User: The target is SUN domain-containing protein 1-like from Perciformes, possibly a single domain of it, and the binder is a 69-residue minibinder. What is the site like?

Target: LFLPLLLPLQPDVQPGNCWAFRGSSGVLVLRLSMSVSPSSFSLEHVPRSLSPSGTSSSAPRDFRVYGLQDEEEEEGKLLGSFRYDQDGEALQTFPVTEQNGSWFQVVELQVLSNWGNPEYTCLYRFRVHGSPADTQH

Starting binder: MYSVPFFEVEFKDGIPPFIIIDDEKDAEIYLLSREEKGNSIYLDFLQITQKGDKEIEKPYRVILRNVDN

Predicted structure:
């Protein structure tokens, strides 16, 4: 019985609870349990008011999202190029701009820059919104 | 028309991300494995939800790559 000793994870967003990657560029690849047709994406960073410095310099800035058929595909279908606004709401949602009706089991987030931190970037929460594949055809 | 599933990766305590799949309030998410390969971290998760009398298992994989090394 593998699972009786495992405890479920408890999601929350607290300052410092992030994937801190070196530099300003990082990639997150998400393989889903089923294919989806994405409609929008959300990014969240801690509110500036909760940061000790009063800044969000470690927040991602420019990013792109791609749809892939599997995690080994080298180039996916661009779904959009976006900018997280460090002066905006903590949770920001971005509509797909390159929709073509395709279905993807893999979504790749490419962070290209941050808001001024010279050493690292923090990624707190990333969401994919969309429709699951419908197999009734 | 009902709410479509959304997928969410959330980090806690600077450690492996959490994945929240669709709007199921009673979903439980387990980290099954963590493996470092080169410049990447591979994370396998299992989401378990209850729908009526059935337990639904949804496996997911997250890969984190640092490209500025």
């Amino acid at each position: 019985l593998f699972l009786p000793l495992l405890l479920p994870l408890q999601p929350d967003v607290q300052p410092g609870n992030c994937w801190a990657f070196r530099g300003s560029s990082g990639v997150l690849v998400l393989r889903l349990s089923m294919s989806v047709s994405p409609s929008s994406f959300s990014l969240e960073h801690v509110p500036r008011s909760l940061s000790p410095s009063g800044t969000s310099s470690s927040a991602p800035r420019d990013f792109r999202v791609y749809g892939l058929q599997d995690e080994e595909e080298e180039e996916g279908k661009l779904l959009g190029s976006f900018r997280y606004d460090q002066d905006g709401e903590a949770l920001q949602t971005f509509p797909v701009t390159e929709q073509n009706g395709s279905w993807f089991q893999v979504v790749e987030l490419q962070v290209l820059s941050n808001w001024g931190n010279p050493e690292y970037t923090c990624l707190y929460r990333f969401r994919v919104h969309g429709s699951p594949a419908d197999t009734q055809h | 028309m009902y709410s479509v599933p959304f997928f969410e990766v959330e980090f806690k305590d600077g450690i492996p991300p959490f994945i929240i799949i669709d709007d199921e309030k009673d979903a439980e998410i387990y980290l099954l494995s963590r493996e470092e390969k080169g410049n990447s971290i591979y994370l396998d998760f299992l989401q378990i939800t209850q729908k009526g009398d059935k337990e639904i298992e949804k496996p997911y994989r997250v890969i984190l790559r640092n490209v500025d090394n």

Reply: It consists mostly of beta strands, offering backbone hydrogen bonds, hydrophobic side chains such as target Trp19, and charged ones such as target Glu71, Arg125 and Arg127. All structures and binding effects here are computed rather than measured, so they may be mistaken.

User: Taking the starting binder as the current lead, what do the replacements V62R and N66D do?

Reply: Val62 rests on target Leu28, while Asn66 grazes target Phe21, Arg22 and Ser25. The predicted effect is strongly negative. No reliable binding arrangement emerges, perhaps because a long, charged arginine suits that hydrophobic spot poorly, though N66D may contribute.

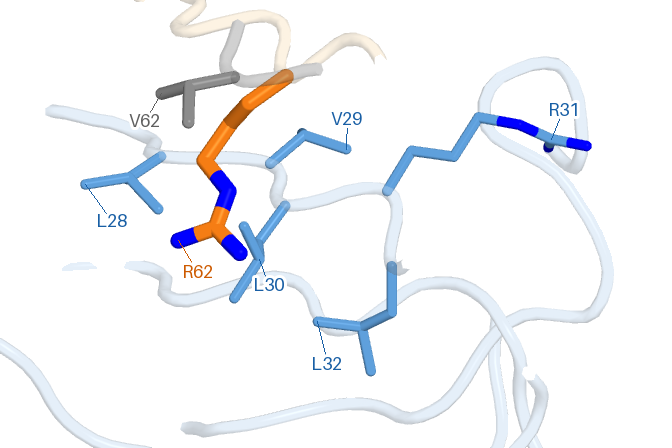
V62R laid onto the earlier pose near target Leu28 and Leu30, with the old side chain gray, the new orange and target residues blue. Here and below, any dashes link polar atoms that lie close in one sampled model; some don't hold up in repeat predictions, and the text doesn't count them.

User: What about E10K with K58Q?

Reply: Glu10 hydrogen-bonds to the backbone of target Asp12 despite their like charges, and Lys58 touches target Ser33. Predicted binding is about unchanged. The binder shifts and Gln58 hydrogen-bonds to Ser33, but Lys10 approaches target Arg125, possibly trading one repulsion for another.

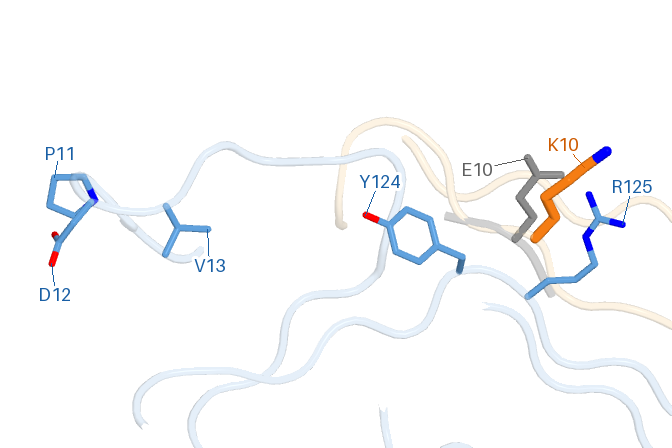
E10K beside target Asp12 and Arg125.

User: And F7R, E10F and F11I?

Reply: Phe7 brushes target Leu30, Phe126 and Arg127, Glu10 meets target Asp12, and Phe11 lies against target Cys18 and Trp19. The predicted effect is neutral. The binder moves and none of the new residues keeps a stable contact, so the contacts leave this tolerance unexplained.

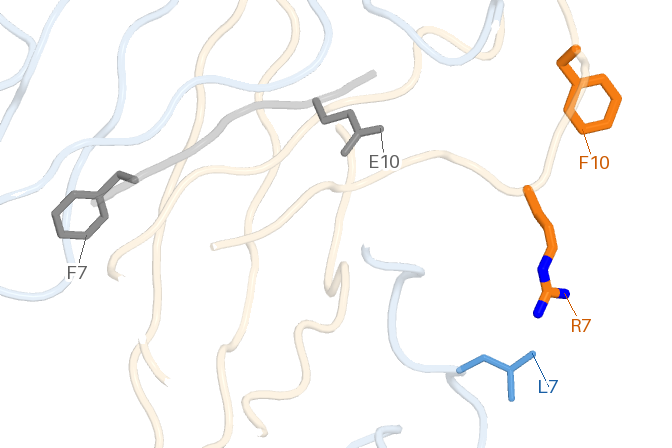
E10F and F7R with target Leu7, the old binder laid onto the new pose.

User: How do P5E and I63F fare?

Reply: Pro5, in a loop, grazes target Val128. Ile63 pairs its backbone with target Val29 and touches target Glu71. There is a large predicted loss. Phe63 keeps the pairing, but the binder shifts, and Glu71 loses both that contact and its salt bridge to binder Arg61. The ring may be too bulky, although P5E could also matter.

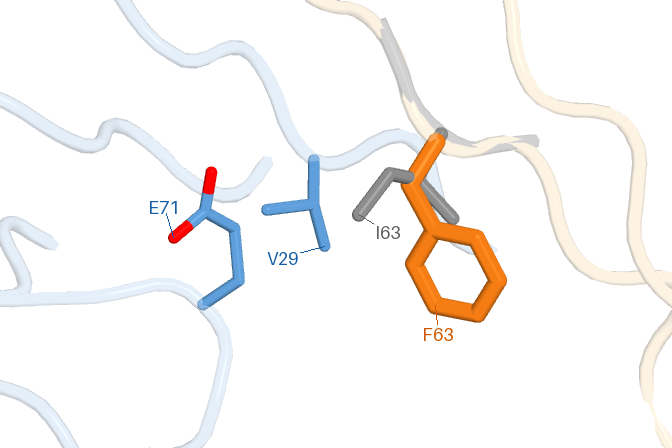
I63F beside target Val29 and Glu71.

User: What happens with F18Y, P59H and L64Y?

Reply: Phe18 skims target Leu9, Pro59 skims target Leu32 and Ser33, and Leu64 sits against target Trp19 and Leu28. This variant is predicted to bind worse. In a shifted pose, Tyr18 settles on Leu9 and Tyr64 exchanges Leu28 for target Phe21. The larger residue at 64 may displace its strand, but it is not tested alone.

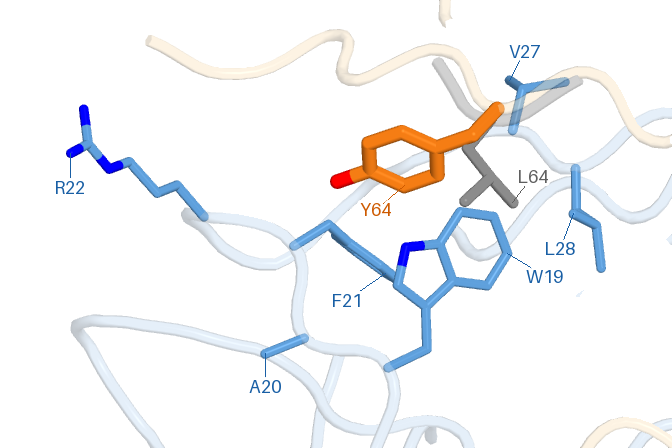
L64Y among target Trp19, Phe21 and Leu28.

User: And the trial of E10T, L31R and R61K?

Reply: Glu10 contacts target Asp12, Leu31 grazes target Leu9, and Arg61 pairs with the backbone of target Arg31 while bridging to target Glu71. The prediction hardly moves. Thr10 hydrogen-bonds to target Arg125, while contacts with target Pro8 and Leu9 fade. Lys61 preserves the arginine's interactions, presumably because it keeps the charge.

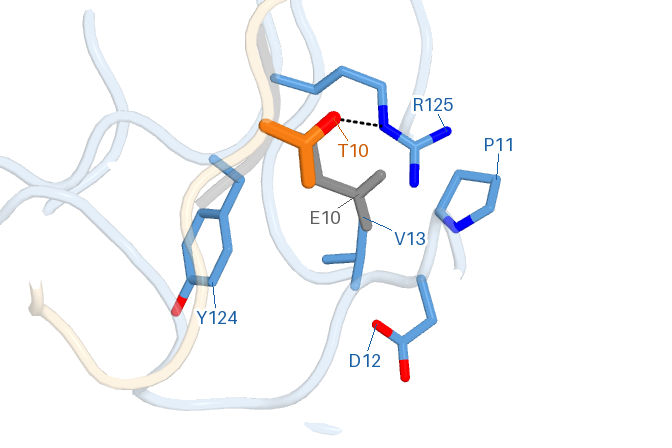
E10T near target Asp12 and Arg125.

User: What do E8T and E10Q do?

Reply: On the first strand, Glu8 forms salt bridges with target Arg125 and Arg127, and Glu10 sits by target Asp12. The result is a predicted gain, making this the current lead. The binder shifts, with Thr8 lying against both arginines and hydrogen-bonding to Arg127, and Gln10 hydrogen-bonding to Arg125. Neutral polar groups may fit this surface while avoiding repulsion from Asp12, though neither replacement earns the credit alone.

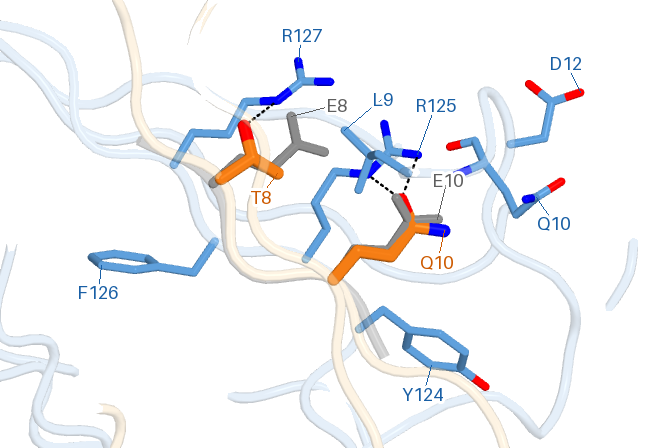
E8T and E10Q with target Asp12, Arg125 and Arg127.

User: From there, what about V4L and L32Q?

Reply: Val4 touches target Gly130, and binder Leu32 has no lasting contact. By the model, the variant is less likely to bind. Leu4 is detached, the pose changes, and binder Pro5, Phe6 and Thr8 each lose an interaction, suggesting that the N-terminal segment is unsettled.

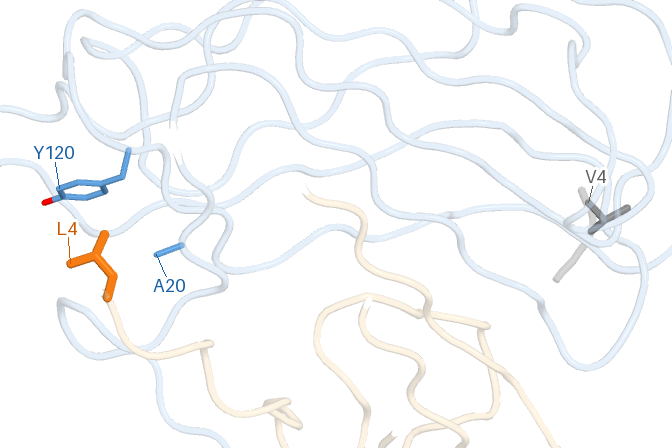
V4L with target Ala20 and Tyr120, the old binder laid onto the new pose.

User: And M1E, P5V and K58R?

Reply: Met1 has no regular partner, Pro5 rests on target Pro132, and Lys58 on target Ser33. Predicted binding stays level. Those contacts survive and Val5 adds a backbone hydrogen bond to target Gly130, apparently without net benefit.

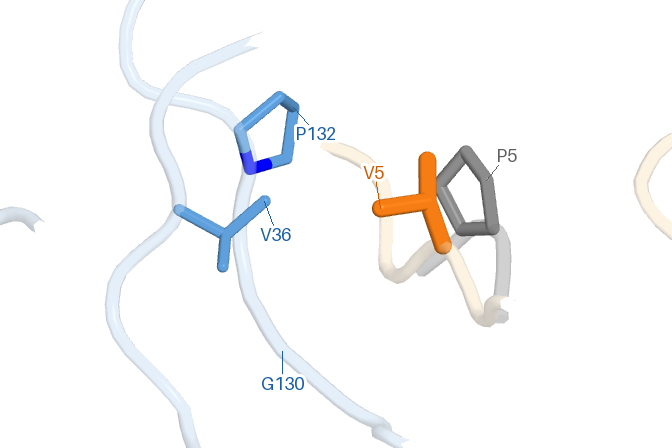
P5V near target Val36, Gly130 and Pro132.

User: What follows from D13Q, R61Y and I63Y?

Reply: Asp13 contacts target Asn17, while Arg61 and Ile63 pair with target Arg31 and Val29 and both reach target Glu71. This design is predicted to bind far worse. The backbone bonds persist, but Tyr61 cannot form the salt bridge and Tyr63 loses Glu71. An aromatic ring at 63 is again a suspect.

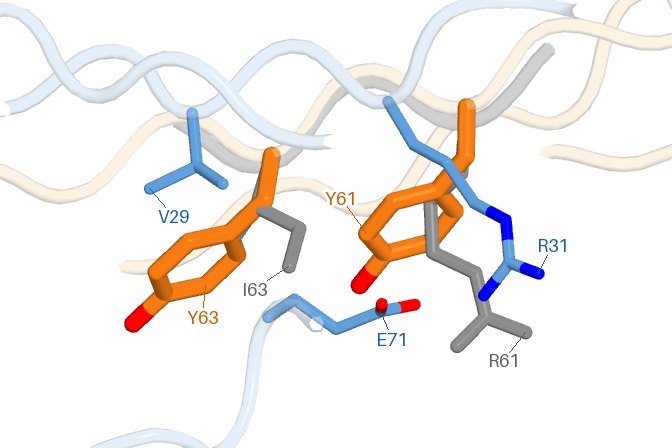
R61Y and I63Y beside target Val29, Arg31 and Glu71.

User: How about I19L with I63T?

Reply: Ile19 makes no consistent contact, and Ile63 lies on target Val29 and Glu71. There is no clear predicted change. Thr63 holds Val29 but not Glu71, and binder Arg61 loses its salt bridge. That bridge therefore seems dispensable. Shape may matter more, since threonine, like isoleucine, branches at its beta carbon and favors strands.

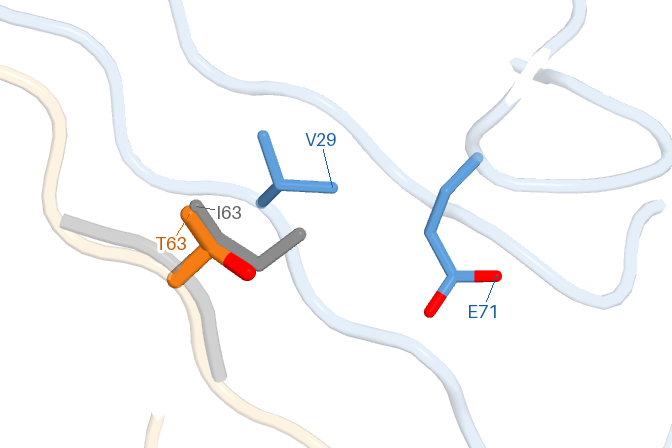
I63T beside target Val29 and Glu71.

User: What do F6Y, L32A and Y60L give?

Reply: Phe6 touches target His129, binder Leu32 lacks a stable partner, and Tyr60 covers target Leu32 and Ser33. The predicted effect is negative. Tyr6 and Leu60 keep the same partners, so the contacts offer no clear explanation.

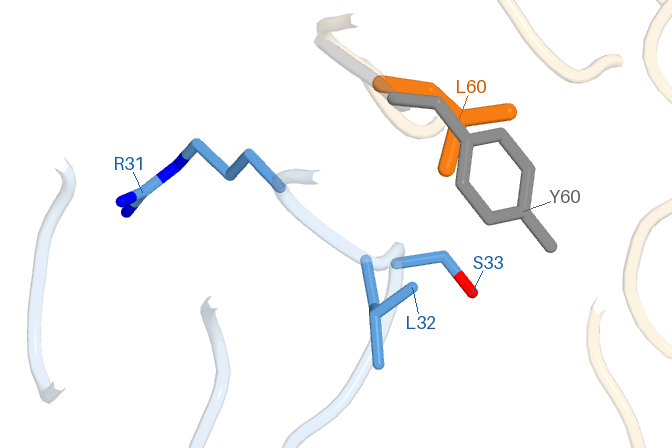
Y60L against target Arg31, Leu32 and Ser33.

User: And M1E, V4R and D13N?

Reply: All lie in loops. Met1 has no regular partner, Val4 touches target Gly130, and the backbone of Asp13 hydrogen-bonds to target Asn17. The predicted effect is positive, and this becomes the current lead. The new residues make only faint contact, if any, but binder Ser3 now hydrogen-bonds to target Ser39, Lys12 bonds through its backbone to target Asn17, and Ile15 meets target Trp19. The benefit may come indirectly, from rearranged loops.

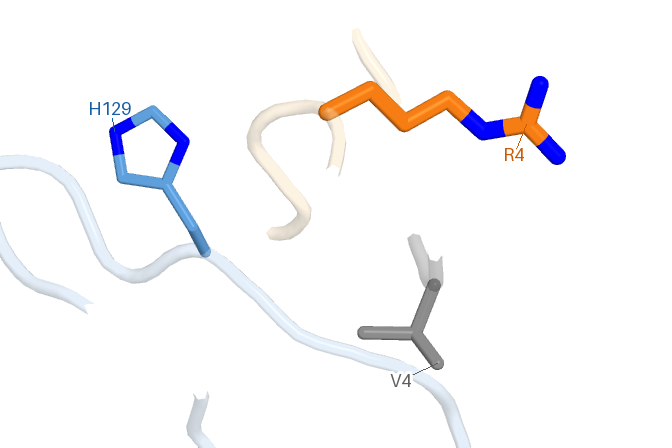
V4R near target His129, the old binder laid onto the new pose.

User: On that design, what about F11M and P59T?

Reply: Phe11 now nestles among target Cys18, Trp19, Leu123 and Tyr124, pairing with the Tyr124 backbone. Pro59 skims target Arg31 to Ser33. A predicted loss follows. Met11 retains only Trp19, and the new loop contacts disappear, suggesting that the ring anchors this region.

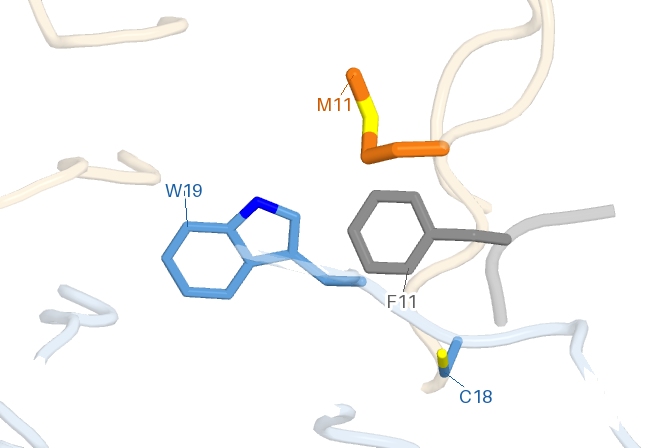
F11M with target Cys18 and Trp19, the old binder laid onto the new pose.

User: What if F11M comes with F7L?

Reply: Phe11 occupies that same pocket, while Phe7 lies on target Leu30 and Leu32 and pairs with target Val128. The variant is predicted to bind worse. Both new residues keep their partners, though binder Lys12 loses its bond to target Asn17. Perhaps they fill the space less snugly than rings do.

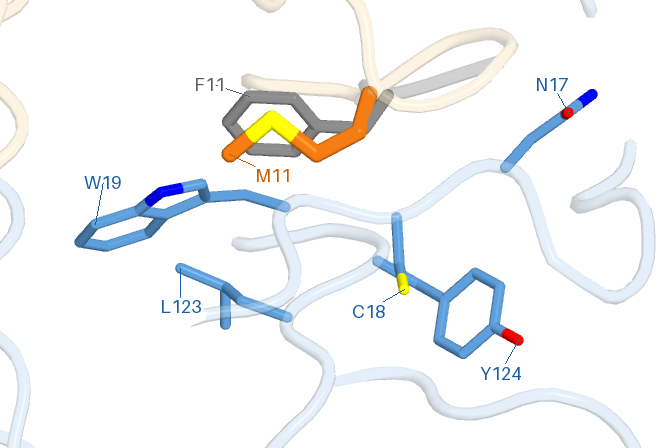
F11M among target Cys18, Trp19, Leu123 and Tyr124.

User: How do E24D, V62T and I63L fare?

Reply: Glu24 has no lasting contact, Val62 now rests on target Leu30, and Ile63 pairs with target Val29 and touches target Glu71. By the model, binding is far less likely. Thr62 only grazes Leu30, and Leu63 loses both the backbone bond and Glu71. Polarity at 62 and the loss of beta branching at 63 may together loosen the strand.

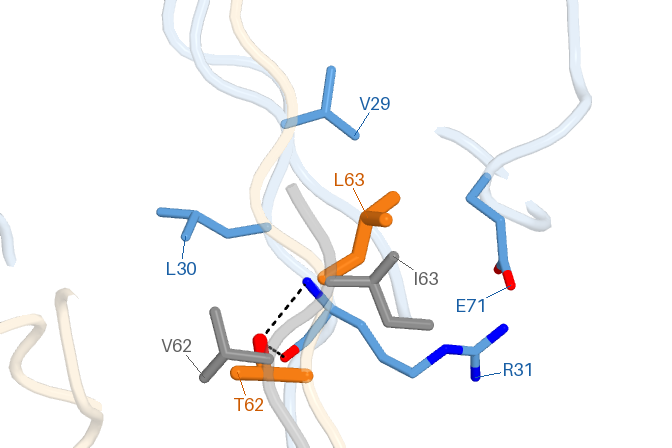
V62T and I63L near target Val29, Leu30 and Glu71, the old binder laid onto the new pose.

User: And F11M with N66Q?

Reply: Phe11 fills the pocket by target Trp19 and Tyr124, and Asn66 touches target Arg22. The predicted effect is negative. Met11 reaches target Leu28 but holds Tyr124 only by the backbone, and Gln66 moves to target Phe21. Binder Lys12 again loses its bond to target Asn17, so methionine may support the adjoining loop poorly.

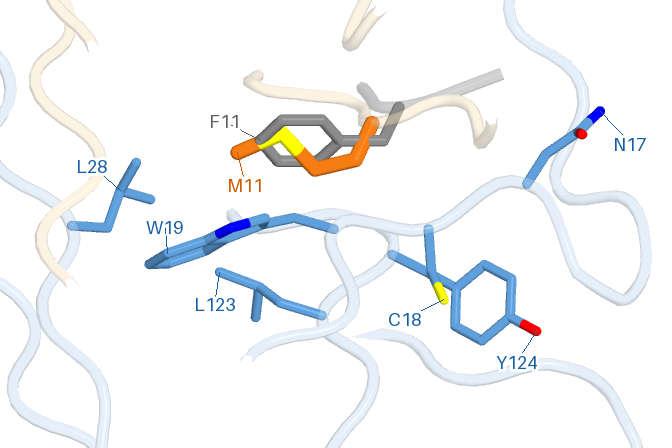
F11M with target Trp19, Leu28 and Tyr124.

User: What about R4M, K12E and Y60L?

Reply: Arg4 brushes target His129 and Gly130, Lys12 contacts target Pro11 and Asn17, and Tyr60 covers target Leu32 and now hydrogen-bonds to target Ser33. This trial gives a predicted loss. Met4 and Glu12 make only glancing contacts, and Leu60 stays in place but lacks the hydroxyl group. Lost hydrogen bonds at 12 and 60 could both contribute.

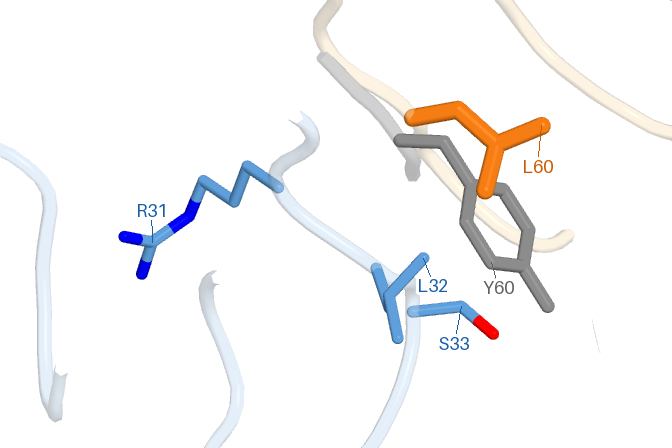
Y60L beside target Leu32 and Ser33.

User: What do T8F, F11L and P59L do?

Reply: Thr8 lies against target Arg125 and Arg127, Phe11 sits in the pocket by target Trp19, and Pro59 skims target Arg31 to Ser33. The design is predicted to bind worse. Phe8 and Leu59 keep their neighbors as the binder shifts. Leu11 gains backbone bonds but stops packing against target Cys18 and Tyr124, which hints that those bonds cannot substitute for the ring.

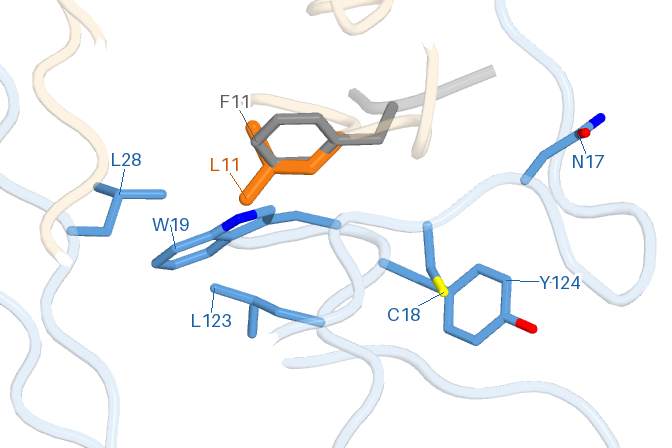
F11L among target Cys18, Trp19, Leu123 and Tyr124.

User: Which design comes out best overall?

Reply: The one carrying E8T and E10Q, followed by M1E, V4R and D13N. It is predicted to bind far better than the start, with a confidently modelled interface.

Final binder: EYSRPFFTVQFKNGIPPFIIIDDEKDAEIYLLSREEKGNSIYLDFLQITQKGDKEIEKPYRVILRNVDN

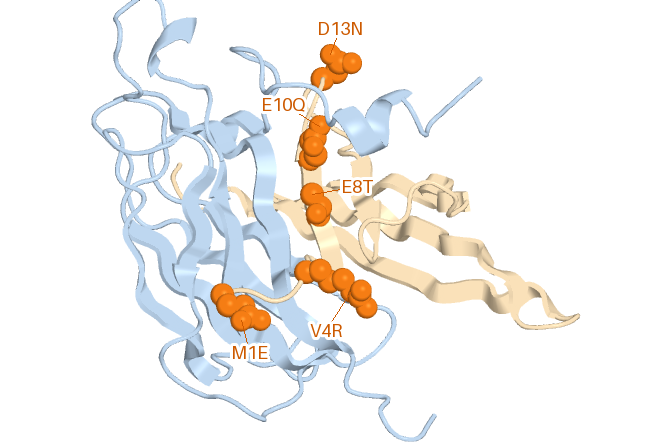
The whole final complex, with the target pale blue, the binder pale orange and side chains that differ from the start as orange spheres.

User: So what does this target want from a binder?

Reply: The predictions favor backbone pairing along two binder strands, with residues 6 to 11 against target Tyr124 to Val128, and residues 61 to 65 against target Val27 to Arg31.

On the former, they favor neutral polar Thr8 and Gln10 facing the target's arginines, Phe6 and Phe7 over the hydrophobic surface around target Leu32, and Phe11 beside target Trp19. Methionine or leucine at 11 always accompanies a predicted loss, although isoleucine is tolerated in a variant of the starting design.

On the latter, they favor hydrophobic Val62, beta-branched isoleucine or threonine at 63, and Leu64, with neighboring Tyr60 bonding to target Ser33. Position 61 accepts arginine or lysine.

They argue against aromatic rings at 63, charged or polar residues at 62, leucine at 60, and disturbing the loop contacts of binder Ser3, Lys12 and Ile15. Because every trial combines replacements, each of these preferences remains an inference.